# Minibinder design against an SseB N-terminal domain protein

The target is an SseB protein N-terminal domain-containing protein from Pseudonocardiaceae.

Target sequence: MERRSEGENMSEQPGRTEAAEASGARLLLLLDPEFTLSEEQDHLPPQVILGAWVVDEEGEPSRFHPNPEYRPSTPGSPLDPVDAVLRALADGQDVADQFSVVLRDTVLGIATDDEGVAVIKPAPDGVPSVQVTTSYGHRERVGTGVRWLDVTVEELAAALPRQGVDVLLNPGSPASMRVLADAIRAAAQDA

Starting binder sequence: QVFYVEKSPIEDFFSELIEAEKNESIYDKAKRELRARGFPGGVYYVEIEDDGDGKYRIKIKKR

Here is the predicted structure of the unmutated complex.
Amino acid sequence: MERRSEGENMSEQPGRTEAAEASGARLLLLLDPEFTLSEEQDHLPPQVILGAWVVDEEGEPSRFHPNPEYRPSTPGSPLDPVDAVLRALADGQDVADQFSVVLRDTVLGIATDDEGVAVIKPAPDGVPSVQVTTSYGHRERVGTGVRWLDVTVEELAAALPRQGVDVLLNPGSPASMRVLADAIRAAAQDA
Amino acid sequence: QVFYVEKSPIEDFFSELIEAEKNESIYDKAKRELRARGFPGGVYYVEIEDDGDGKYRIKIKKR
């Protein structure tokens, strides 16, 4: 007597989590630094996770994977990894060595005019600078009437004039910083 | 220490990361050094796995 093939119809499950018999992934998990892990709770709200890097067997992190569910919980909460480094630097922390690493992992936004030409304005200290954001959440503070070109740090470095123009990261944000063009070029070279 | 995260809002994010660890050739890896302890607060070296009960389990592996 042959078995009927009618079995198995509960397999119409949502697809992406089936088969996840994973042994586990190793990550560098970035949490909102304004959020405090408590030893008395075992639940982590998904909204405090900025994102993660996957760590390979050699200990090298991947590119940063942002968490779309992240919601900054305070005005002090960073919007992205570069913003976190900028805020920490402004607070006197010794983290400058992380700057080029996170900058290479970030899709940057250059403010341009209607013709796609980068807008150059004096930074607060007077140096002519291209206006650059490290995530979309910074763009409202740059002002209206600009367009945005998404670039890697390599593309930004290539677009900078040879002399006289630096980069103003996250204009109008609390941790905005003018970065030397040579520092941008160094971050763009070879990693 | 171990934490649990509800899957519902974050499943696409973590499932892709779990798959990326298994198959690194699919993702464009940039060989960069990011020190967990040198990054401004909030970075944790963890293992994450599907707990199978509507949650992910996150084990902190600090050293």

All structures here are models, and every effect on binding is predicted from them rather than measured.

## The long loop and the second strand

The first design makes the binder mutations A30E and P40R, which are predicted to be tolerated. Both sit in the long loop after the helix. Binder E30 reaches target A191, while R40 gives up proline's packing on target A84, V85 and A88. That packing may be dispensable, or the two changes may offset each other. The starting binder remains the parent sequence.

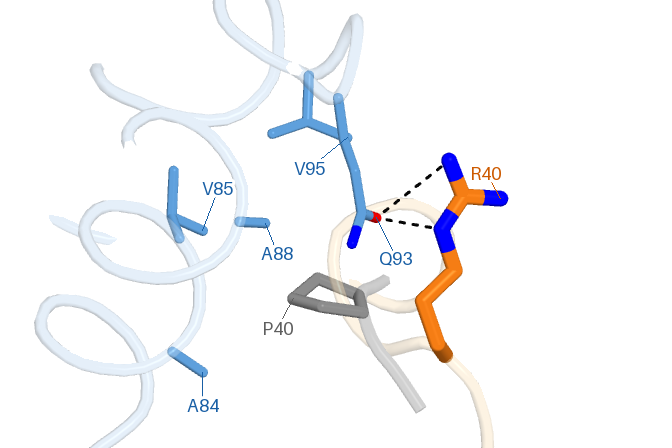
Binder P40R near target A84, V85, A88 and Q93, with the old side chain in gray, the new one in orange and target residues in blue. Throughout, dashed lines are the polar contacts of just the one model drawn; only those that persist from model to model count as bonds in the text.

R35H with Y44R comes out far behind in the prediction. In the parent, binder R35 forms a salt bridge with target D97, and binder Y44, on the second strand, pairs its backbone with target L29 and rests against target L31 and L37. The variant cannot be placed reliably on the target. Losing the salt bridge and putting a charge beside two leucines are both plausible causes.

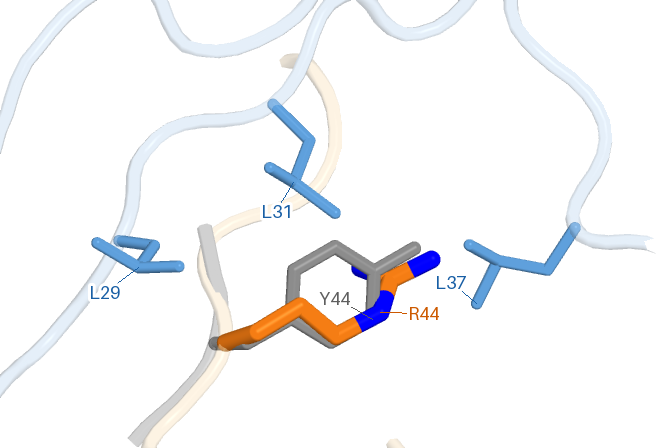
Binder Y44R beside target L29, L31 and L37.

For A30S with G42Q, the predicted effect is positive. Binder Q42 keeps glycine's backbone hydrogen bond to target L31, and its side chain adds packing on target L31 and P33 and hydrogen bonds to the backbone of target D32 and F35. Binder S30 has no lasting contact in this model. The glutamine is an appealing explanation, but the pose also shifts and neither mutation is tested alone. This design becomes the parent sequence.

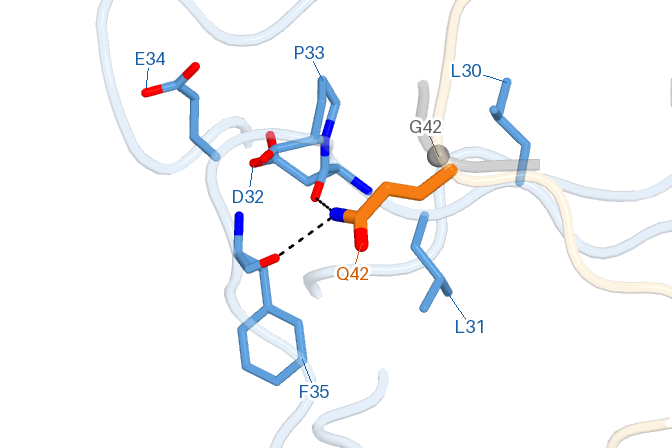
Binder G42Q with target L31, D32, P33 and F35.

## The helix face and the long loop

L17I, on the binder helix, is computed to be neutral. Isoleucine still meets target V54 and H65 but no longer reaches target L27, and contacts elsewhere are both gained and lost. Either aliphatic shape seems to serve here. The parent sequence keeps leucine.

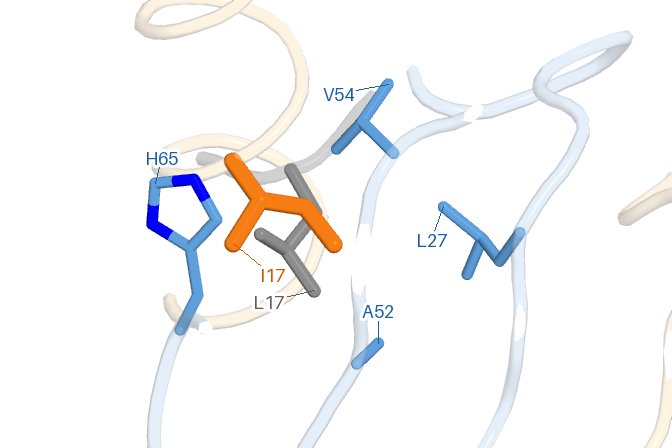
Binder L17I among target L27, A52, V54 and H65.

Together, F13Q, R35F and K59L are predicted to be severely damaging. The parent's F13 lies against target G51 and the stretch from H65 to P68. Its R35, in the shifted pose, contacts target W53, P61 and V101 and pairs with target D105, while its K59 has no stable partner. No dependable binding mode emerges for the variant. Loss of the ring at 13 or the charge at 35 could account for this, and the design is set aside.

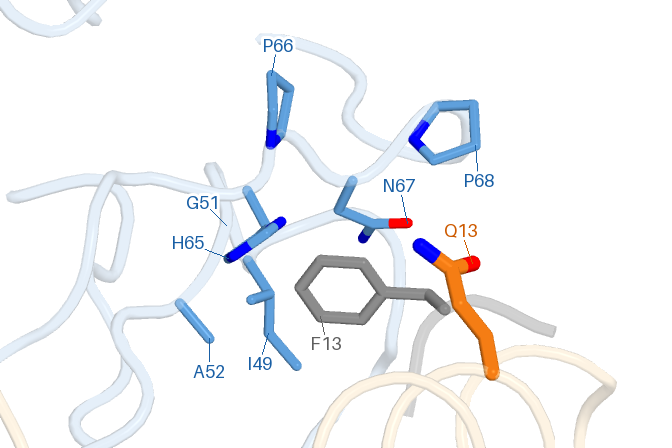
Binder F13Q with target G51, H65, P66, N67 and P68.

E21Y comes out ahead in the prediction. On the binder helix, glutamate touches target A25 and V54 and forms a salt bridge with target R26. Tyrosine keeps the first two contacts and packs against the arginine instead. A ring covering this partly nonpolar patch appears to be worth more than the charge pair, perhaps because it costs less to remove from water. Y21 enters the parent sequence.

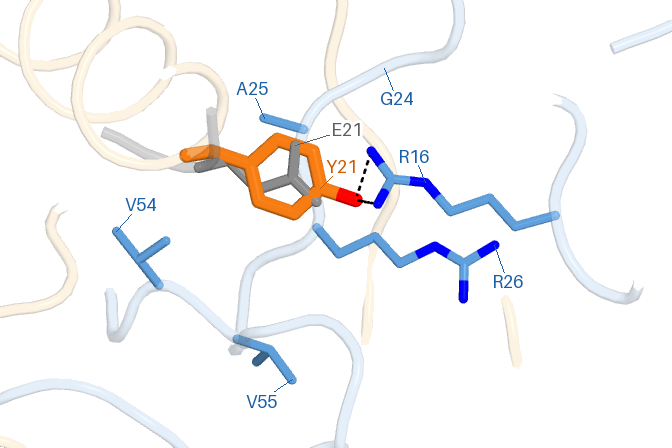
Binder E21Y against target A25, R26 and V54.

The combination of P40Y, E49F and D50K is computed to be strongly unfavorable. Binder Y40 spreads over target L30, W53, P81, A84, V85 and V102, much of it the site used by binder F39, which picks up target A88 and V95. Far from there, binder V5 loses target L44 and P46. Binder positions 49 and 50 have little or no contact before or after. The tyrosine may compete with F39 and disturb the wider fit, although the two strand mutations, which remove negative charges and add a positive one, could also matter. None is kept.

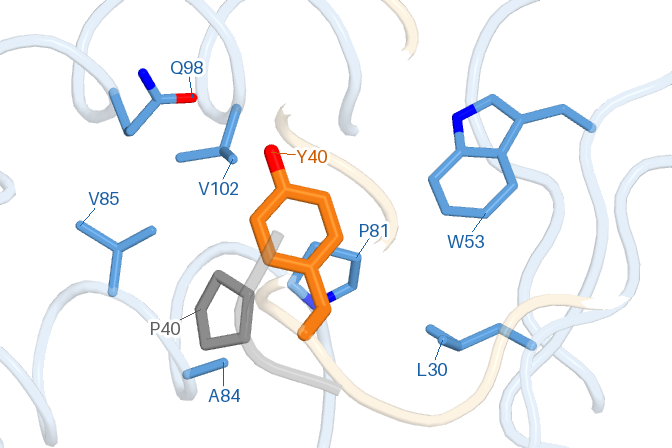
Binder P40Y with target L30, W53, P81, A84, V85 and V102.

## The strand edges and nearby loops

V5I leaves the prediction essentially unchanged. At this first-strand position, both side chains sit on target L44 and P46, so the extra carbon finds no new partner. Binder P40 and Q42 shed some contacts without an evident cost. Valine stays in the parent sequence.

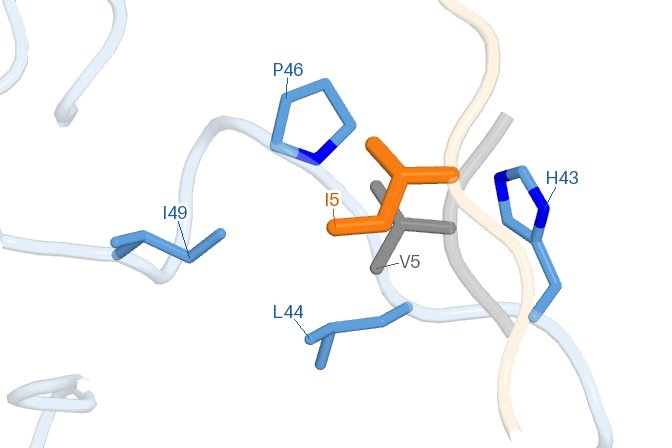
Binder V5I next to target L44 and P46.

E6F is predicted to be tolerated. The binder's glutamate only grazes target H43, whereas phenylalanine packs against it, and binder P40 loses target A84. The new ring contact may be too peripheral to help, and it is not carried forward.

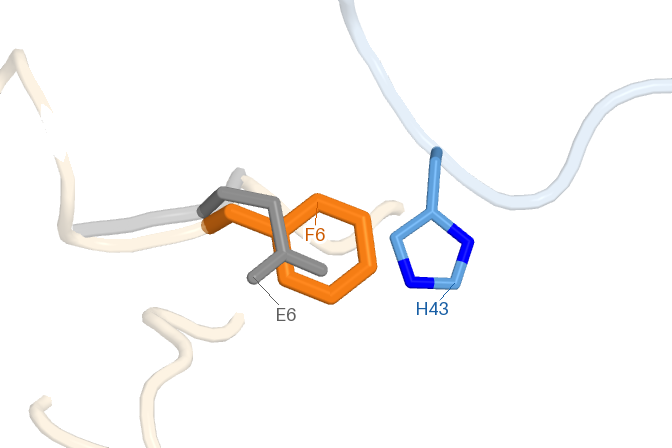
Binder E6F beside target H43.

The predicted effect of F3E with I48L is strongly negative. In the parent, F3 lies on target L37, Q41 and D42, while I48 pairs its backbone with target A25 and packs on target A25 and L27. The variant's placement is too uncertain to read contacts from. Glutamate would remove a ring and bring a negative charge near target D42, but this design cannot separate that from the change at 48. The parent sequence stands.

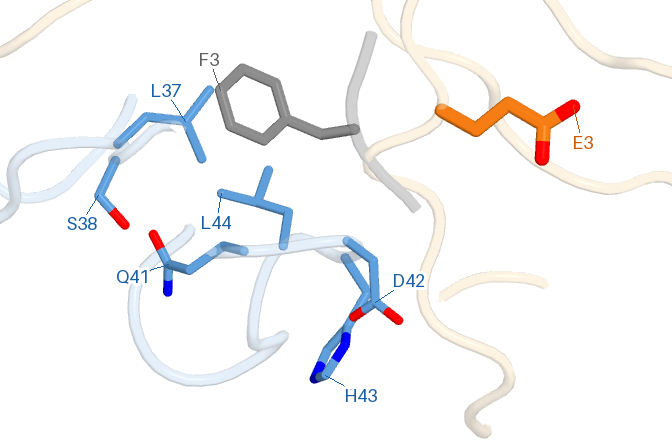
Binder F3E with target L37, Q41 and D42.

A design carrying Q1S, F3Y and R32N is predicted to be advantageous. Binder Y3 retains packing on target L37 and D42 and adds a hydrogen bond to the backbone of target S38. In the long loop, binder position 32 trades target R104 for packing on target V101 and a hydrogen bond to its backbone. Binder R35 regains target P61 and the salt bridge to target D105, and binder S1 makes no persistent contact. The gain could come from either region, and all three mutations join the parent sequence.

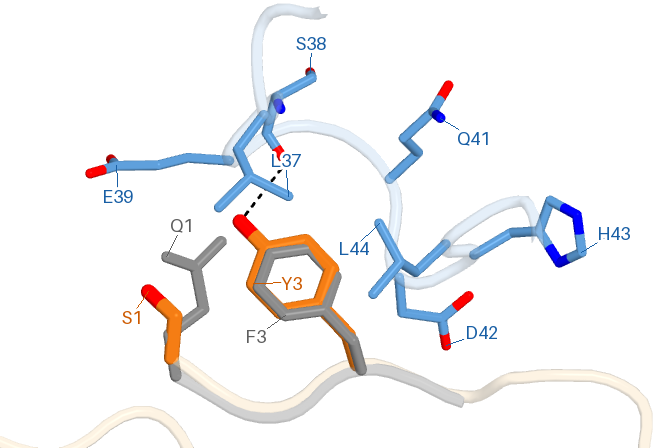
Binder F3Y and Q1S near target L37, S38, Q41 and D42.

Y3E on its own falls far behind in the prediction. It removes the ring that covers target L37 and D42 and the hydroxyl that can reach target S38, and the model settles on no trustworthy pose. Lost packing and repulsion from target D42 are the likely reasons, which suggests that glutamate also contributes to the result for F3E with I48L. Tyrosine is retained.

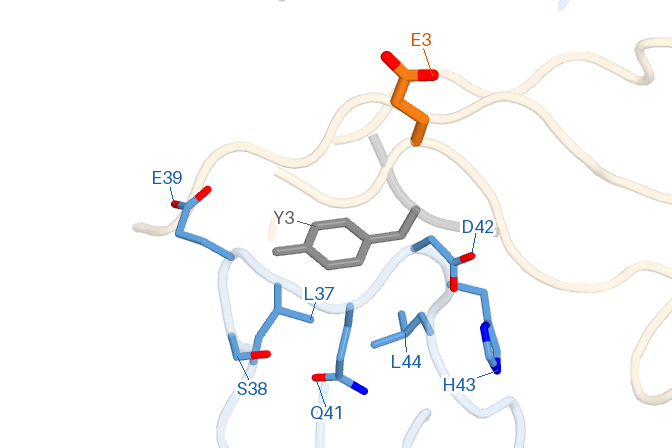
Binder Y3E with target L37, S38 and D42.

## Around the target's strands

N32V, R35L and Y44K together are computed to be highly unfavorable. Binder V32 and L35 both find target L28, but the hydrogen bonds to the backbone of target V101 and S62 disappear, as does the salt bridge to target D105. Binder K44 keeps its backbone pairing with target L29 and its contact with target L31, yet loses target L37. The new nonpolar contacts apparently cannot make up for these losses, though no single mutation can be blamed. The parent sequence is unchanged.

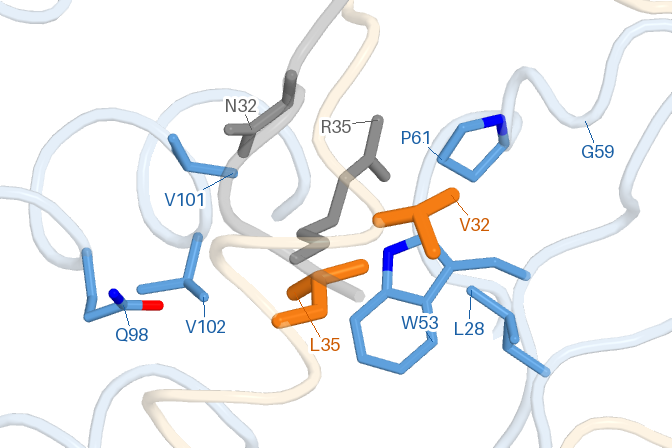
Binder R35L and N32V with target L28, W53, P61 and V101.

Pairing V5I with I18Y is predicted to be damaging. Binder I5 still touches target L44 and P46, and binder Y18, like isoleucine, touches target A25. However, binder F14 loses target L27 and L29, and binder I10 loses target N67. Since V5I is neutral in an earlier parent, suspicion falls on the bulky tyrosine, which may lift the helix away, but it is not tested alone. Neither mutation is adopted.

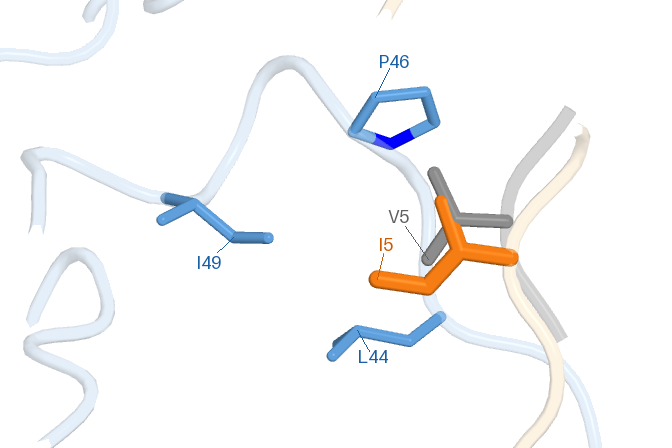
Binder V5I with target L44, P46 and I49.

With V5Y, Y21K and V43L, the predicted effect is large and negative. The parent's V5 rests on target L44 and P46, its V43 on target L28, and its Y21 on target A25, R26, V54 and V55, with a hydrogen bond to that arginine. Modelling gives no reliable arrangement for the variant. Lysine may be repelled by target R26, and larger side chains may not fit the two valine sites. The design is dropped.

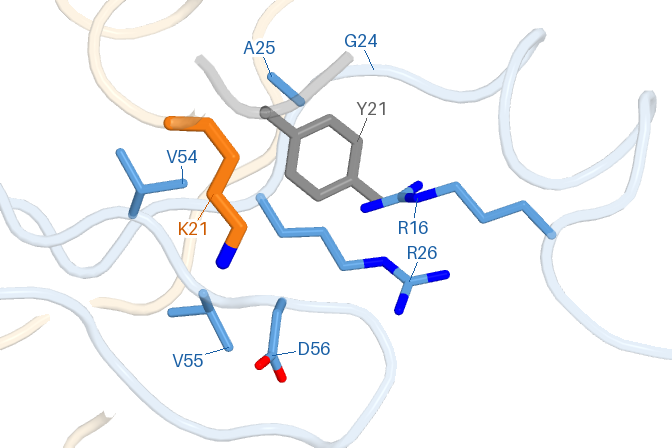
Binder Y21K near target A25, R26, V54 and V55, with the variant laid onto the parent's pose.

I48L alone comes out far behind in the prediction. Leucine keeps the backbone bond to target A25 and the packing on target L27, adds a backbone bond to target G24, and packs on target A22 in place of A25. Meanwhile binder F14 loses target L29 and I49, and binder Y21 loses target V55. The local contacts hardly explain so large an effect. Possibly the β-branched isoleucine, well suited to a strand, helps hold the helix in position. It stays in the parent sequence.

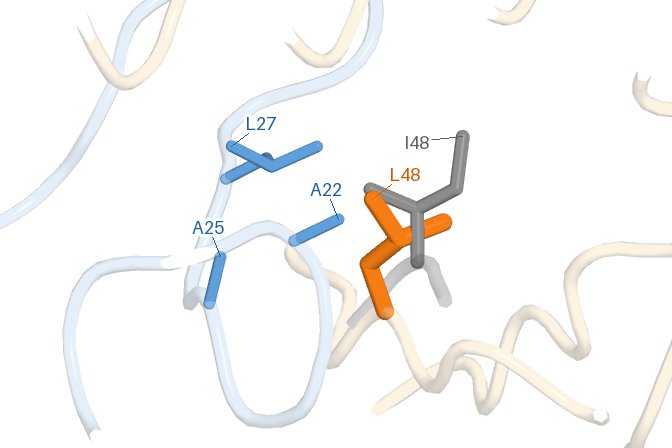
Binder I48L beside target A22, A25 and L27.

A20L, N32A and L34P are jointly predicted to be tolerated. Binder positions 32 and 34 let go of target V101, while binder L20 gains target V54, binder I18 reaches target G24, and binder D50 pairs its backbone with target S23. These gains may balance the losses in the loop, or the V101 contacts may matter little. The parent sequence is kept.

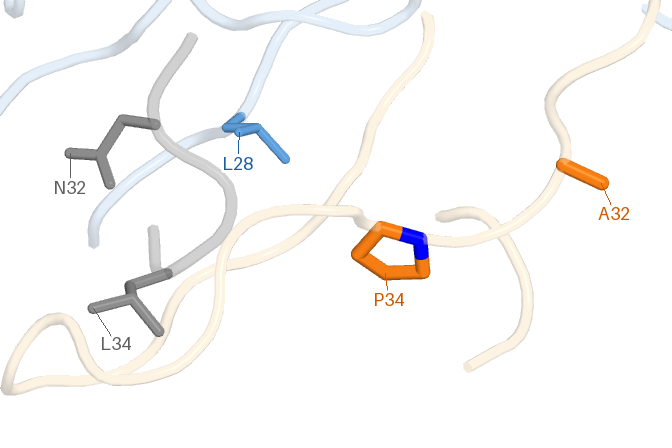
Binder N32A and L34P with target L28, with the parent binder laid onto the new pose.

## The whole interface

The best design carries Q1S, F3Y, E21Y, A30S, R32N and G42Q. It comes out far ahead of the starting binder in the prediction, and its interface is modelled with confidence.

Final binder sequence: SVYYVEKSPIEDFFSELIEAYKNESIYDKSKNELRARGFPGQVYYVEIEDDGDGKYRIKIKKR

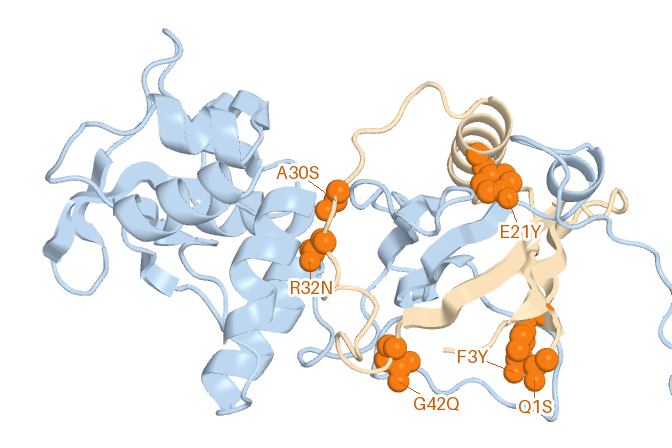
The final complex, with the target in pale blue, the binder in pale orange and side chains that differ from the start as orange spheres.

The predictions favor a binder that pairs backbones with the target in two places: binder Y4 with target D42 and L44, and binder Q42, Y44, V46 and I48 with target L31, L29, L27 and A25. Alongside, binder F13, F14 and L17 cover the surface around target L27, I49 and H65, and binder F39 occupies the patch around target L30, W53 and V102.

Single mutations give the clearest guidance on binder side chains. The predictions favor an aromatic ring at 3, tyrosine over glutamate at 21, and isoleucine over leucine at 48, while isoleucine is an acceptable substitute at 5 and 17. Evidence from combined mutations is less certain, but supports phenylalanine at 13, glutamine at 42, tyrosine at 44, and arginine at 35, which can both pack on target W53 and pair with target D105.

The predictions argue most directly against glutamate at binder position 3 and leucine at 48. They also counsel caution with positive charge at 21 or 44, tyrosine at 5, 18 or 40, and any replacement of binder R35. An added contact need not improve predicted binding, especially when the binder's helix or first strand loses packing in exchange.